The target was a bacterial DUF5678 domain-containing protein, or possibly one domain of it: MAKQQDELIKVVPVRLSELWRKGLAVYERLREQLEREHWGKYVVIEPESGDYEVAPTRPEALLRMRQRHPDKVFISRRIGFLDKKRW

The starting binder was a nanobody (VHH): QVQLVESGGGLVQPGGSLRLSCAASGFTSNIVLMAWFRQAPGKEREGVSWLESSDGSTTYVDSVKDRFTISRHNANNTVYLQMNMLKPEDTAIYYCAALSSDLDGIPGVLDDYWGQGTQVTVSS

Predicted starting complex, target first:
């Protein structure tokens, strides 16, 4: 409840909508490569730096990212499952 | 199973109105943000409107400001997009999206979820 929100406030310097937009932009820049090479794996993105990790499982990617970014908020998703058909 | 379901799309004349609905179900963790995105033919998907759960604040892309209104109905995790003064350039597939805390409860990670989309066509 308040504990999780307080921790997110400490690591989110902007509104969540802006953080999410940055994370989506990182994914879009990488989309062609990620979907070609890593379809179905997980990507964990730190939106402010643009750093990311890819792994067959979410815990593997999260572990590596948390070691590099102890206090940041991440966006996590499965590669290719956001939108199967792009225009 | 987490699910976002859009409804309310259709064909409308320029200057007309539509109201889109998005029902969220199956979330066992907190939804922190609900949003509408759209993708017109041959274009990249763009954000349209956002509603933050923490303070109820709303944000809009400039092209829809004063014409579109995002709102939320109570605690059933349903969000609406009222679209007024519709223009041909609003023609797109509209997607509901949500950002929620991690299903496993891991702090500091958020997962996004997307609906299947609903078509809005503005044409005379």
């Amino acid at each position: 409840m308040a504990k999780q929100q307080d921790e997110l406030i400490k690591v989110v310097p902007v509104r969540l909508s802006e953080l999410w937009r940055k994370g989506l932009a990182v994914y879009e820049r990488l989309r062609e490569q990620l979907e070609r090479e890593h379809w179905g794996k997980y990507v964990v993105i730190e939106p402010e730096s643009g750093d990311y990790e890819v792994a067959p499982t979410r815990p593997e990617a999260l572990l590596r990212m948390r070691q590099r970014h102890p206090d940041k908020v991440f966006i996590s998703r499965r590669i290719g499952f956001l939108d199967k058909k792009r225009w | 199973q987490v699910q976002l379901v859009e409804s309310g799309g259709g064909l409308v004349q320029p200057g007309g109105s539509l109201r889109l609905s998005c029902a969220a179900s199956g979330f066992t963790s907190n939804i922190v943000l609900m949003a509408w995105f759209r993708q017109a033919p041959g274009k990249e998907r763009e954000g349209v409107s956002w509603l933050e759960s923490s303070d109820g604040s709303t944000t809009y892309v400039d092209s829809v400001k004063d014409r579109f209104t995002i709102s939320r109905h109570n605690a059933n995790n349903t969000v609406y997009l009222q679209m007024n003064m519709l223009k041909p350039e609003d023609t797109a597939i509209y997607y509901c999206a949500a950002l929620s805390s991690d299903l496993d409860g891991i702090p500091g990670v958020l997962d996004d979820y997307w609906g299947q989309g609903t078509q809005v066509t503005v044409s005379s």

The site combined a target helix carrying L16, S17, W20 and L24 with a strand running from F74 to R77. In the starting design, binder residues from CDR1, CDR3 and the framework surrounded target W20. CDR3 also paired its backbone with the strand and formed salt bridges to target R58 and R77. Numbering is sequential along each chain, not by an antibody scheme. All structures and binding effects described here were computed, and none was measured in an experiment.

Round 1 introduced L99F and D111E, and predicted binding was much weaker than for the starting design. Binder L99 had rested against target W20, and binder D111 had formed a salt bridge with target R58. The variant could not be placed reliably, so its contacts were unknown. Both substitutions kept the general chemistry while enlarging the side chain, suggesting limited room at one position or both. The starting design remained the current lead.

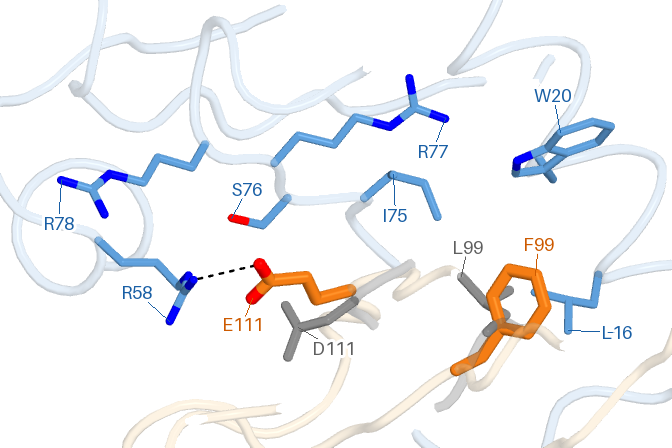
D111E and L99F, with old side chains in gray, new ones in orange and target residues, including W20 and R58, in blue. Here and below, any dashes link polar atoms that lie close in one sampled model; the text follows the consensus of the predictions, so the two can differ.

Round 2 tried L33V and D55S, which were computed to be favorable. The smaller valine kept leucine's contacts with target L16, S17 and W20, while binder position 55 had no persistent contact as either residue. Binder E52 gained a hydrogen bond to target S17, perhaps because the helix sat better against valine, although the substitutions were not tested separately. This variant became the current lead.

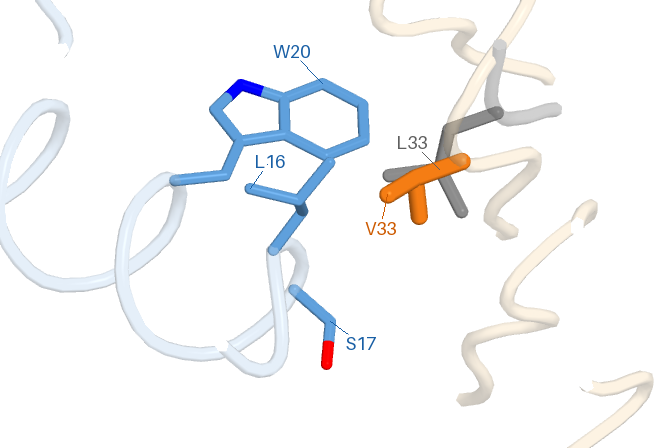
L33V beside target L16, S17 and W20.

In round 3, V32G and V33G made predicted binding much weaker. Both binder valines had touched target L16, with V33 also meeting target S17 and W20. No dependable complex emerged for the variant. Adjacent glycines remove nonpolar surface and loosen the backbone, and either effect could have undermined CDR1's fit against the helix.

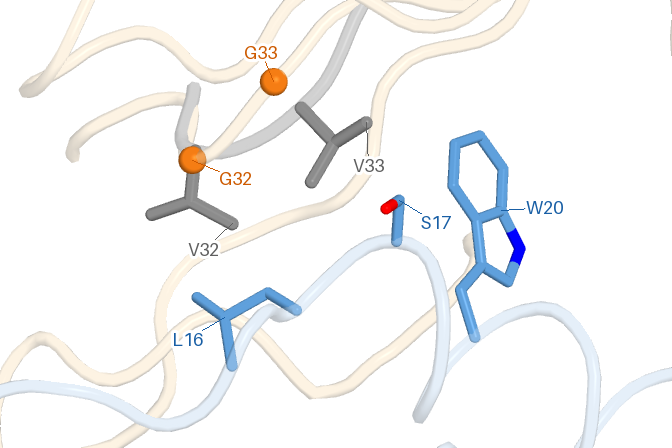
V32G and V33G overlaid on the earlier pose, with target L16, S17 and W20.

Round 4 combined S57G with G105N, and predicted binding was stronger. Binder S57 gave up its hydrogen bond to target R15, but the backbone of binder T58 formed one in its place. Binder N105 just grazed target Q5, where glycine had made no lasting contact. These modest changes did not clearly explain the gain. Both substitutions joined the current lead.

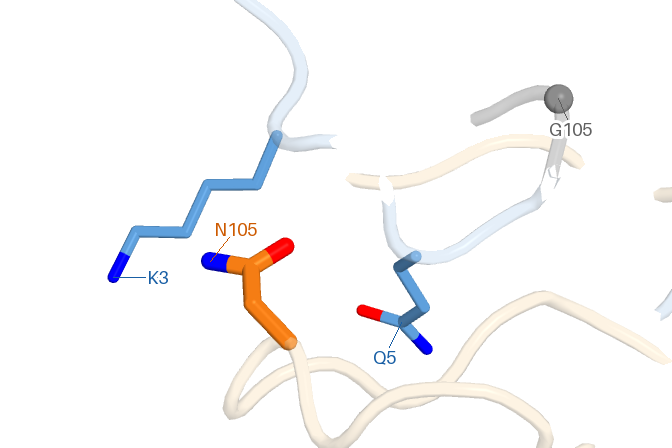
G105N near target K3 and Q5, with the old binder overlaid on the new pose.

Round 5 brought L110I and D112F, a pair computed to be strongly unfavorable. Binder I110 still met target V73 and I75, but lost leucine's contact with target I9 and its backbone hydrogen bond to target S76. Binder F112 lay against target L16 and W20, without aspartate's salt bridge to target R77 or its hydrogen bond to W20. The binder shifted, and its V32 and V33 came off target L16. The new nonpolar contacts apparently could not replace the polar ones along the strand.

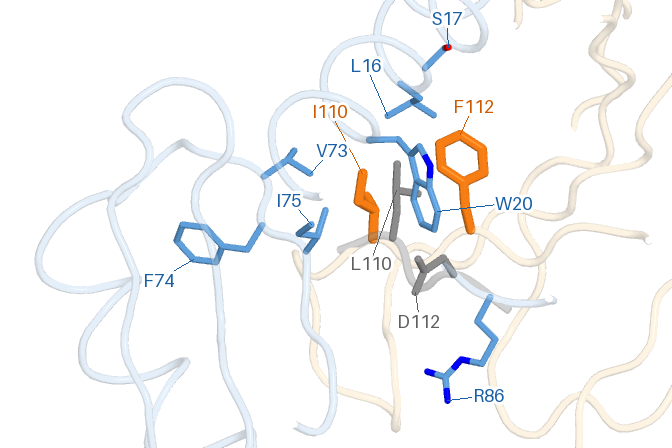
L110I and D112F among target L16, W20, V73, F74 and I75.

With P107G and L110W in round 6, predicted binding was far weaker. The backbone of binder P107 had accepted a hydrogen bond from target R66. Binder L110 had nestled among target I9, V73 and I75 while its backbone paired with target F74 and S76. The variant's position was uncertain. Tryptophan may have been too large for that space, or the loop may have needed proline's rigidity.

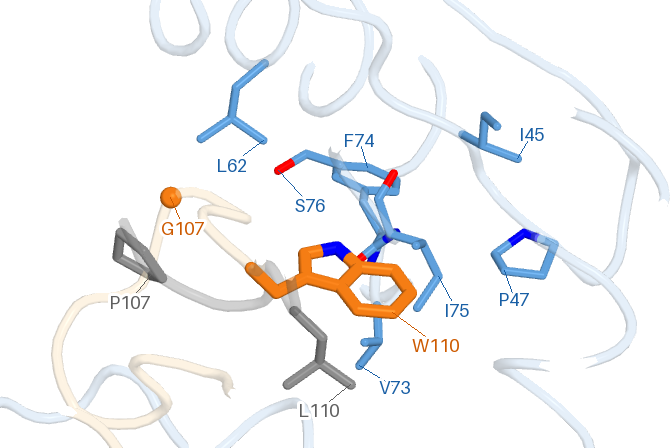
P107G and L110W overlaid on the earlier pose, with target L62, V73, F74, I75 and S76.

Round 7 paired L99F with D102N and was computed to be highly unfavorable. In the current lead, binder L99 touched target W20 and I75, and binder D102 formed a salt bridge with target R58, which neutral asparagine cannot do. No reliable arrangement was found. L99F had also featured in round 1, which cast suspicion on the aromatic ring, but each time its companion substitution altered a partner of target R58.

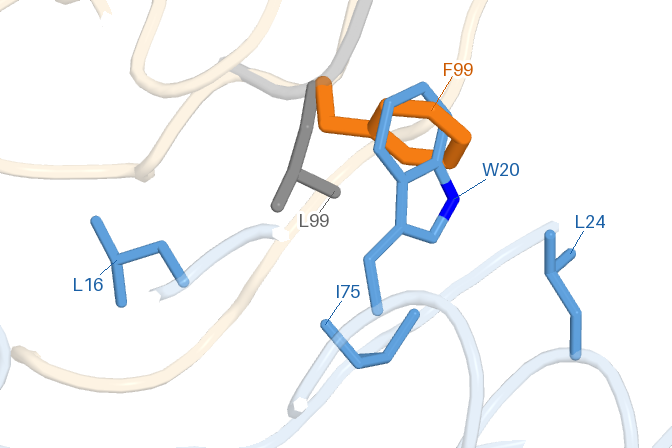
L99F overlaid on the earlier pose, with target L16, W20, L24 and I75.

In round 8, S101R and I106F made predicted binding stronger. Binder S101 had only brushed target Q5 and I9, whereas the long arginine formed a salt bridge with target D6 and lay along I9. Binder F106 kept isoleucine's contact with target L62 and added target P59, though a backbone hydrogen bond to target Q5 was lost. A close approach of like charges, binder R45 and target R31, also disappeared. Either the new charge pair or the broader nonpolar contact could have helped, and both substitutions passed into the current lead.

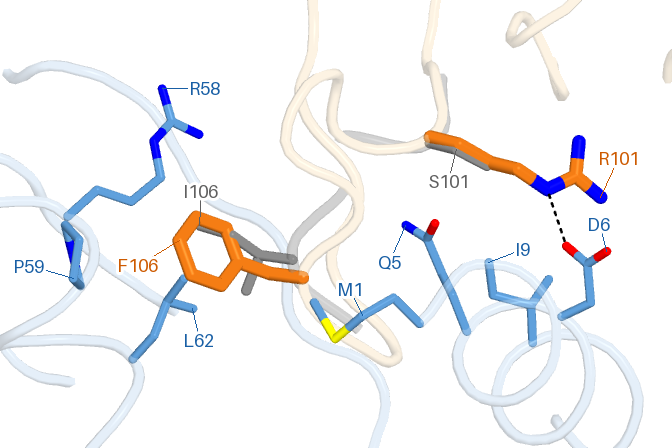
S101R and I106F with target Q5, D6, I9, P59 and L62.

Round 9 tested V32I and F106G, and predicted binding was weaker. Binder I32 touched target L16 as valine had, but glycine at 106 gave up the ring's contacts with target P59 and L62. Binder R101 and L110 also lost target I9, and binder V33 lost target S17. Removal of the ring seemed the likelier cause, though it was not isolated.

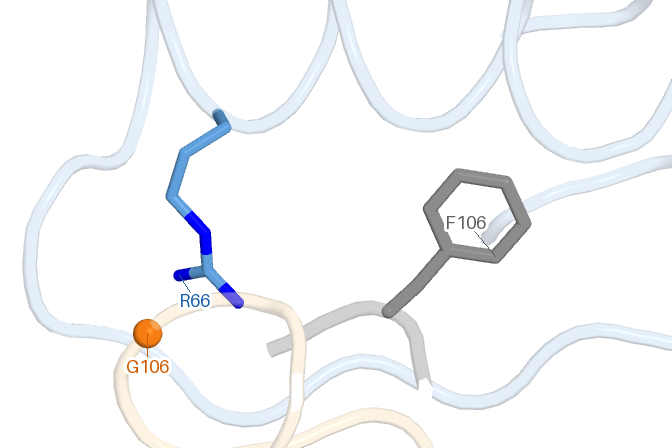
F106G near target R66, with the old binder overlaid on the new pose.

The substitutions of round 10, G57S and D112S, were computed to be very unfavorable. Restoring binder S57 restored its hydrogen bond to target R15. Binder S112 stayed against target W20 and gained a backbone hydrogen bond with target S76, but the salt bridge to target R77 was gone. As in round 5, the missing charge was a plausible cause, although G57S also undid part of an earlier favorable pair.

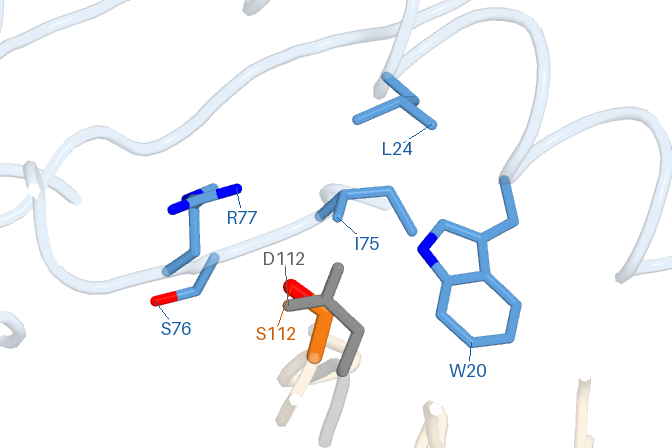
D112S with target W20, L24, I75, S76 and R77.

Round 11 introduced V33R and E52H, and predicted binding was much weaker. Binder V33 had fitted against target L16, S17 and W20, whereas arginine ended up on target W87 and near the like charge of target R21. Binder H52 kept neither glutamate's hydrogen bonds to target S17 nor its contact with target R15. The binder moved, and its R45 lost the salt bridge to target D83. A long, positive side chain probably suited this arginine-flanked patch poorly, and the lost hydrogen bonds may have added to the cost.

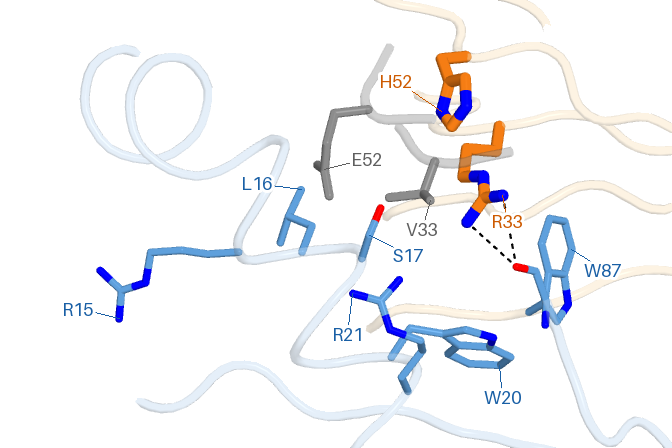
V33R and E52H with target R15, S17, W20, R21 and W87.

V32F and N105L, in round 12, were computed to be strongly unfavorable. Binder F32 still touched target L16, and binder L105 lost asparagine's glancing contact with target Q5. The nanobody as a whole, however, adopted a different pose. The local contacts did not account for so large a change.

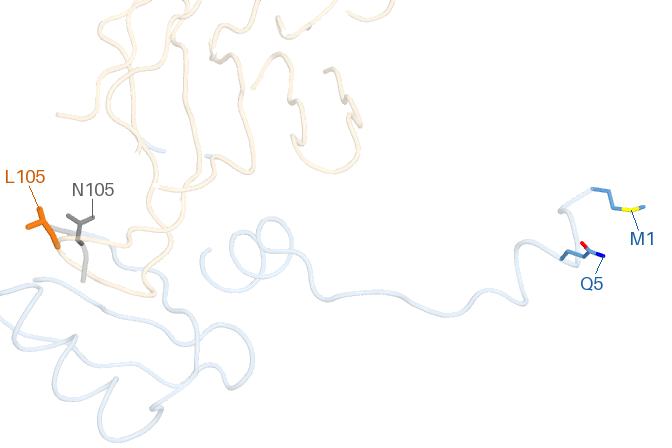
N105L near target M1 and Q5.

Round 13 combined A35V with G108E, giving far weaker predicted binding. Binder A35 had sat against target W20, and binder G108 had paired backbones with target F74. In a displaced pose, V35 met target P59, while E108 hydrogen-bonded to target W20 and the S76 backbone and lay against target L24 and R77. Binder V33 lost its contacts with the helix. The earlier arrangement may have required a very small residue at one or both substituted positions.

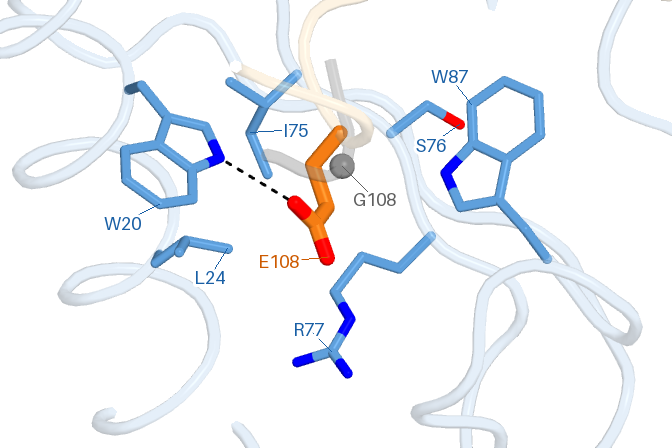
G108E with target W20, L24, S76 and R77, the old binder overlaid on the new pose.

In round 14, D102L and N105I were computed to be highly unfavorable. Binder D102 had paired with target R58 and binder N105 had skimmed target Q5, but neither nonpolar replacement found a stable partner. The binder shifted, losing the salt bridge from its R45 to target D83 and the contacts of its E52 and T59 with target R15. Together with round 7, this suggested that the charge at 102 helped position the loop.

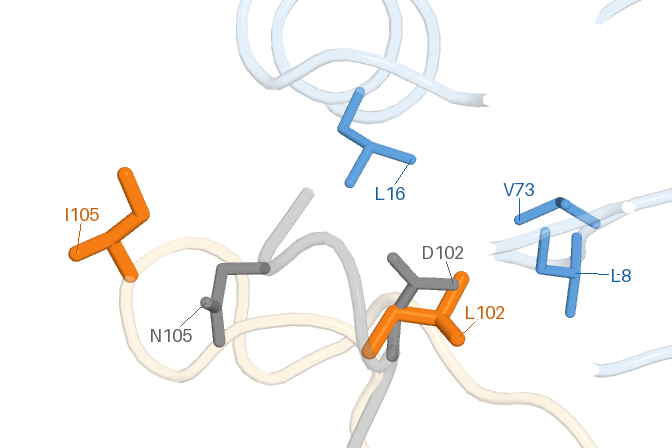
D102L and N105I with target L8, L16 and V73, the old binder overlaid on the new pose.

Round 15 tried V33A and L99Y, and predicted binding was much weaker. Binder V33 and L99 had both bordered target W20, and the variant had no trustworthy placement. Alanine may have left a gap against the helix, while tyrosine, like phenylalanine before it, may have crowded the space by target W20 and I75.

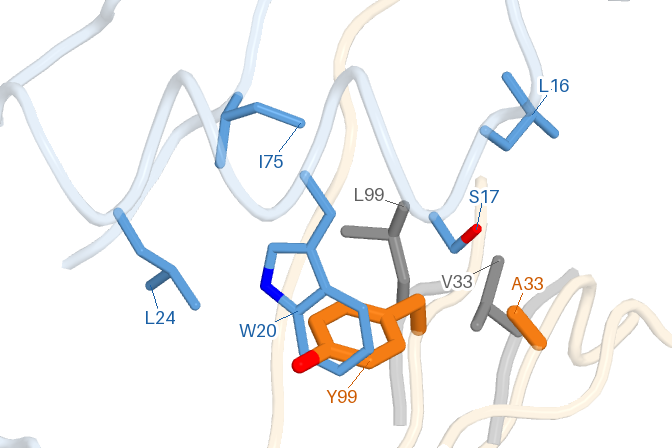
V33A and L99Y overlaid on the earlier pose, with target L16, S17, W20 and I75.

Round 16 brought V32A and D112G, which were computed to be very unfavorable. Binder V32 had covered target L16, and binder D112 had touched target W20 while pairing with target R77. The new complex was too uncertain to read contacts from. The result was consistent with a need for aspartate at 112, though the smaller side chain at 32 could have contributed.

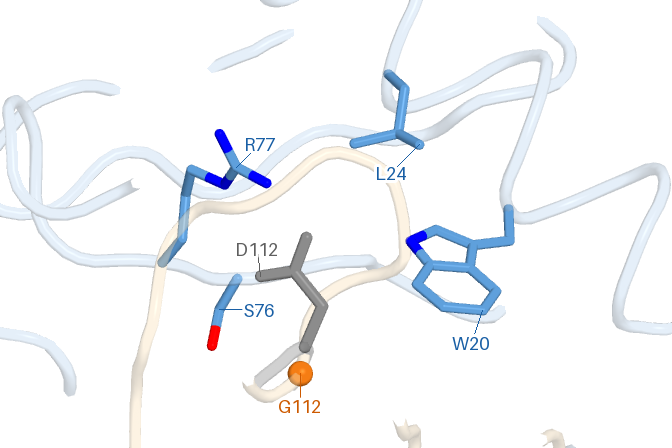
D112G overlaid on the earlier pose, with target W20, L24, S76 and R77.

The best design overall was the lead from round 8, whose predicted binding was much stronger than that of the start. It carried L33V, D55S, S57G, S101R, G105N and I106F.

Its sequence was: QVQLVESGGGLVQPGGSLRLSCAASGFTSNIVVMAWFRQAPGKEREGVSWLESSSGGTTYVDSVKDRFTISRHNANNTVYLQMNMLKPEDTAIYYCAALSRDLDNFPGVLDDYWGQGTQVTVSS

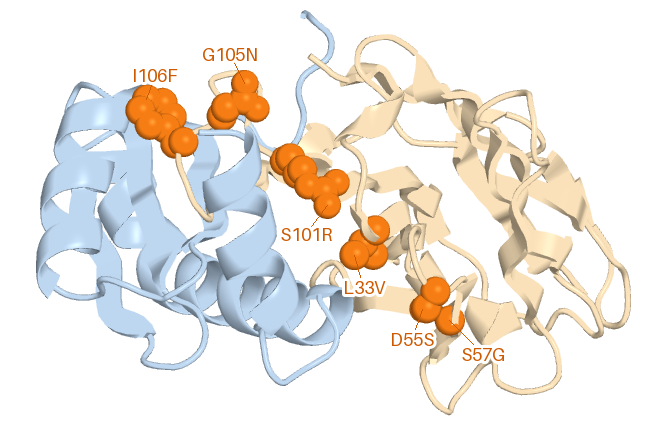
The final complex, with the target in pale blue, the binder in pale orange and side chains that differ from the start as orange spheres.

Because substitutions always came in pairs, preferences at single positions remained inferences. On the target helix, the predictions favored compact nonpolar side chains: binder V32 against target L16, and binder V33, A35, A97 and L99 around target W20. Binder W50 bordered the same tryptophan, and binder E52 supplied hydrogen bonds to target S17. Along the strand, they favored binder G108 and L110, whose backbones paired with the target's, with the ring of binder F106 covering nearby target P59 and L62. They also favored complementary charges, with binder D102 and D111 facing target R58, binder D112 facing target R77, binder R101 facing target D6 and binder R45 facing target D83.

The predictions disfavored binders with an aromatic residue at 99, a tiny or positively charged one at 33, glycine at 106, or no negative charge at 102 or 112. Variants that replaced binder P107, G108 or L110, in the stretch running along the target strand, also had much weaker predicted binding.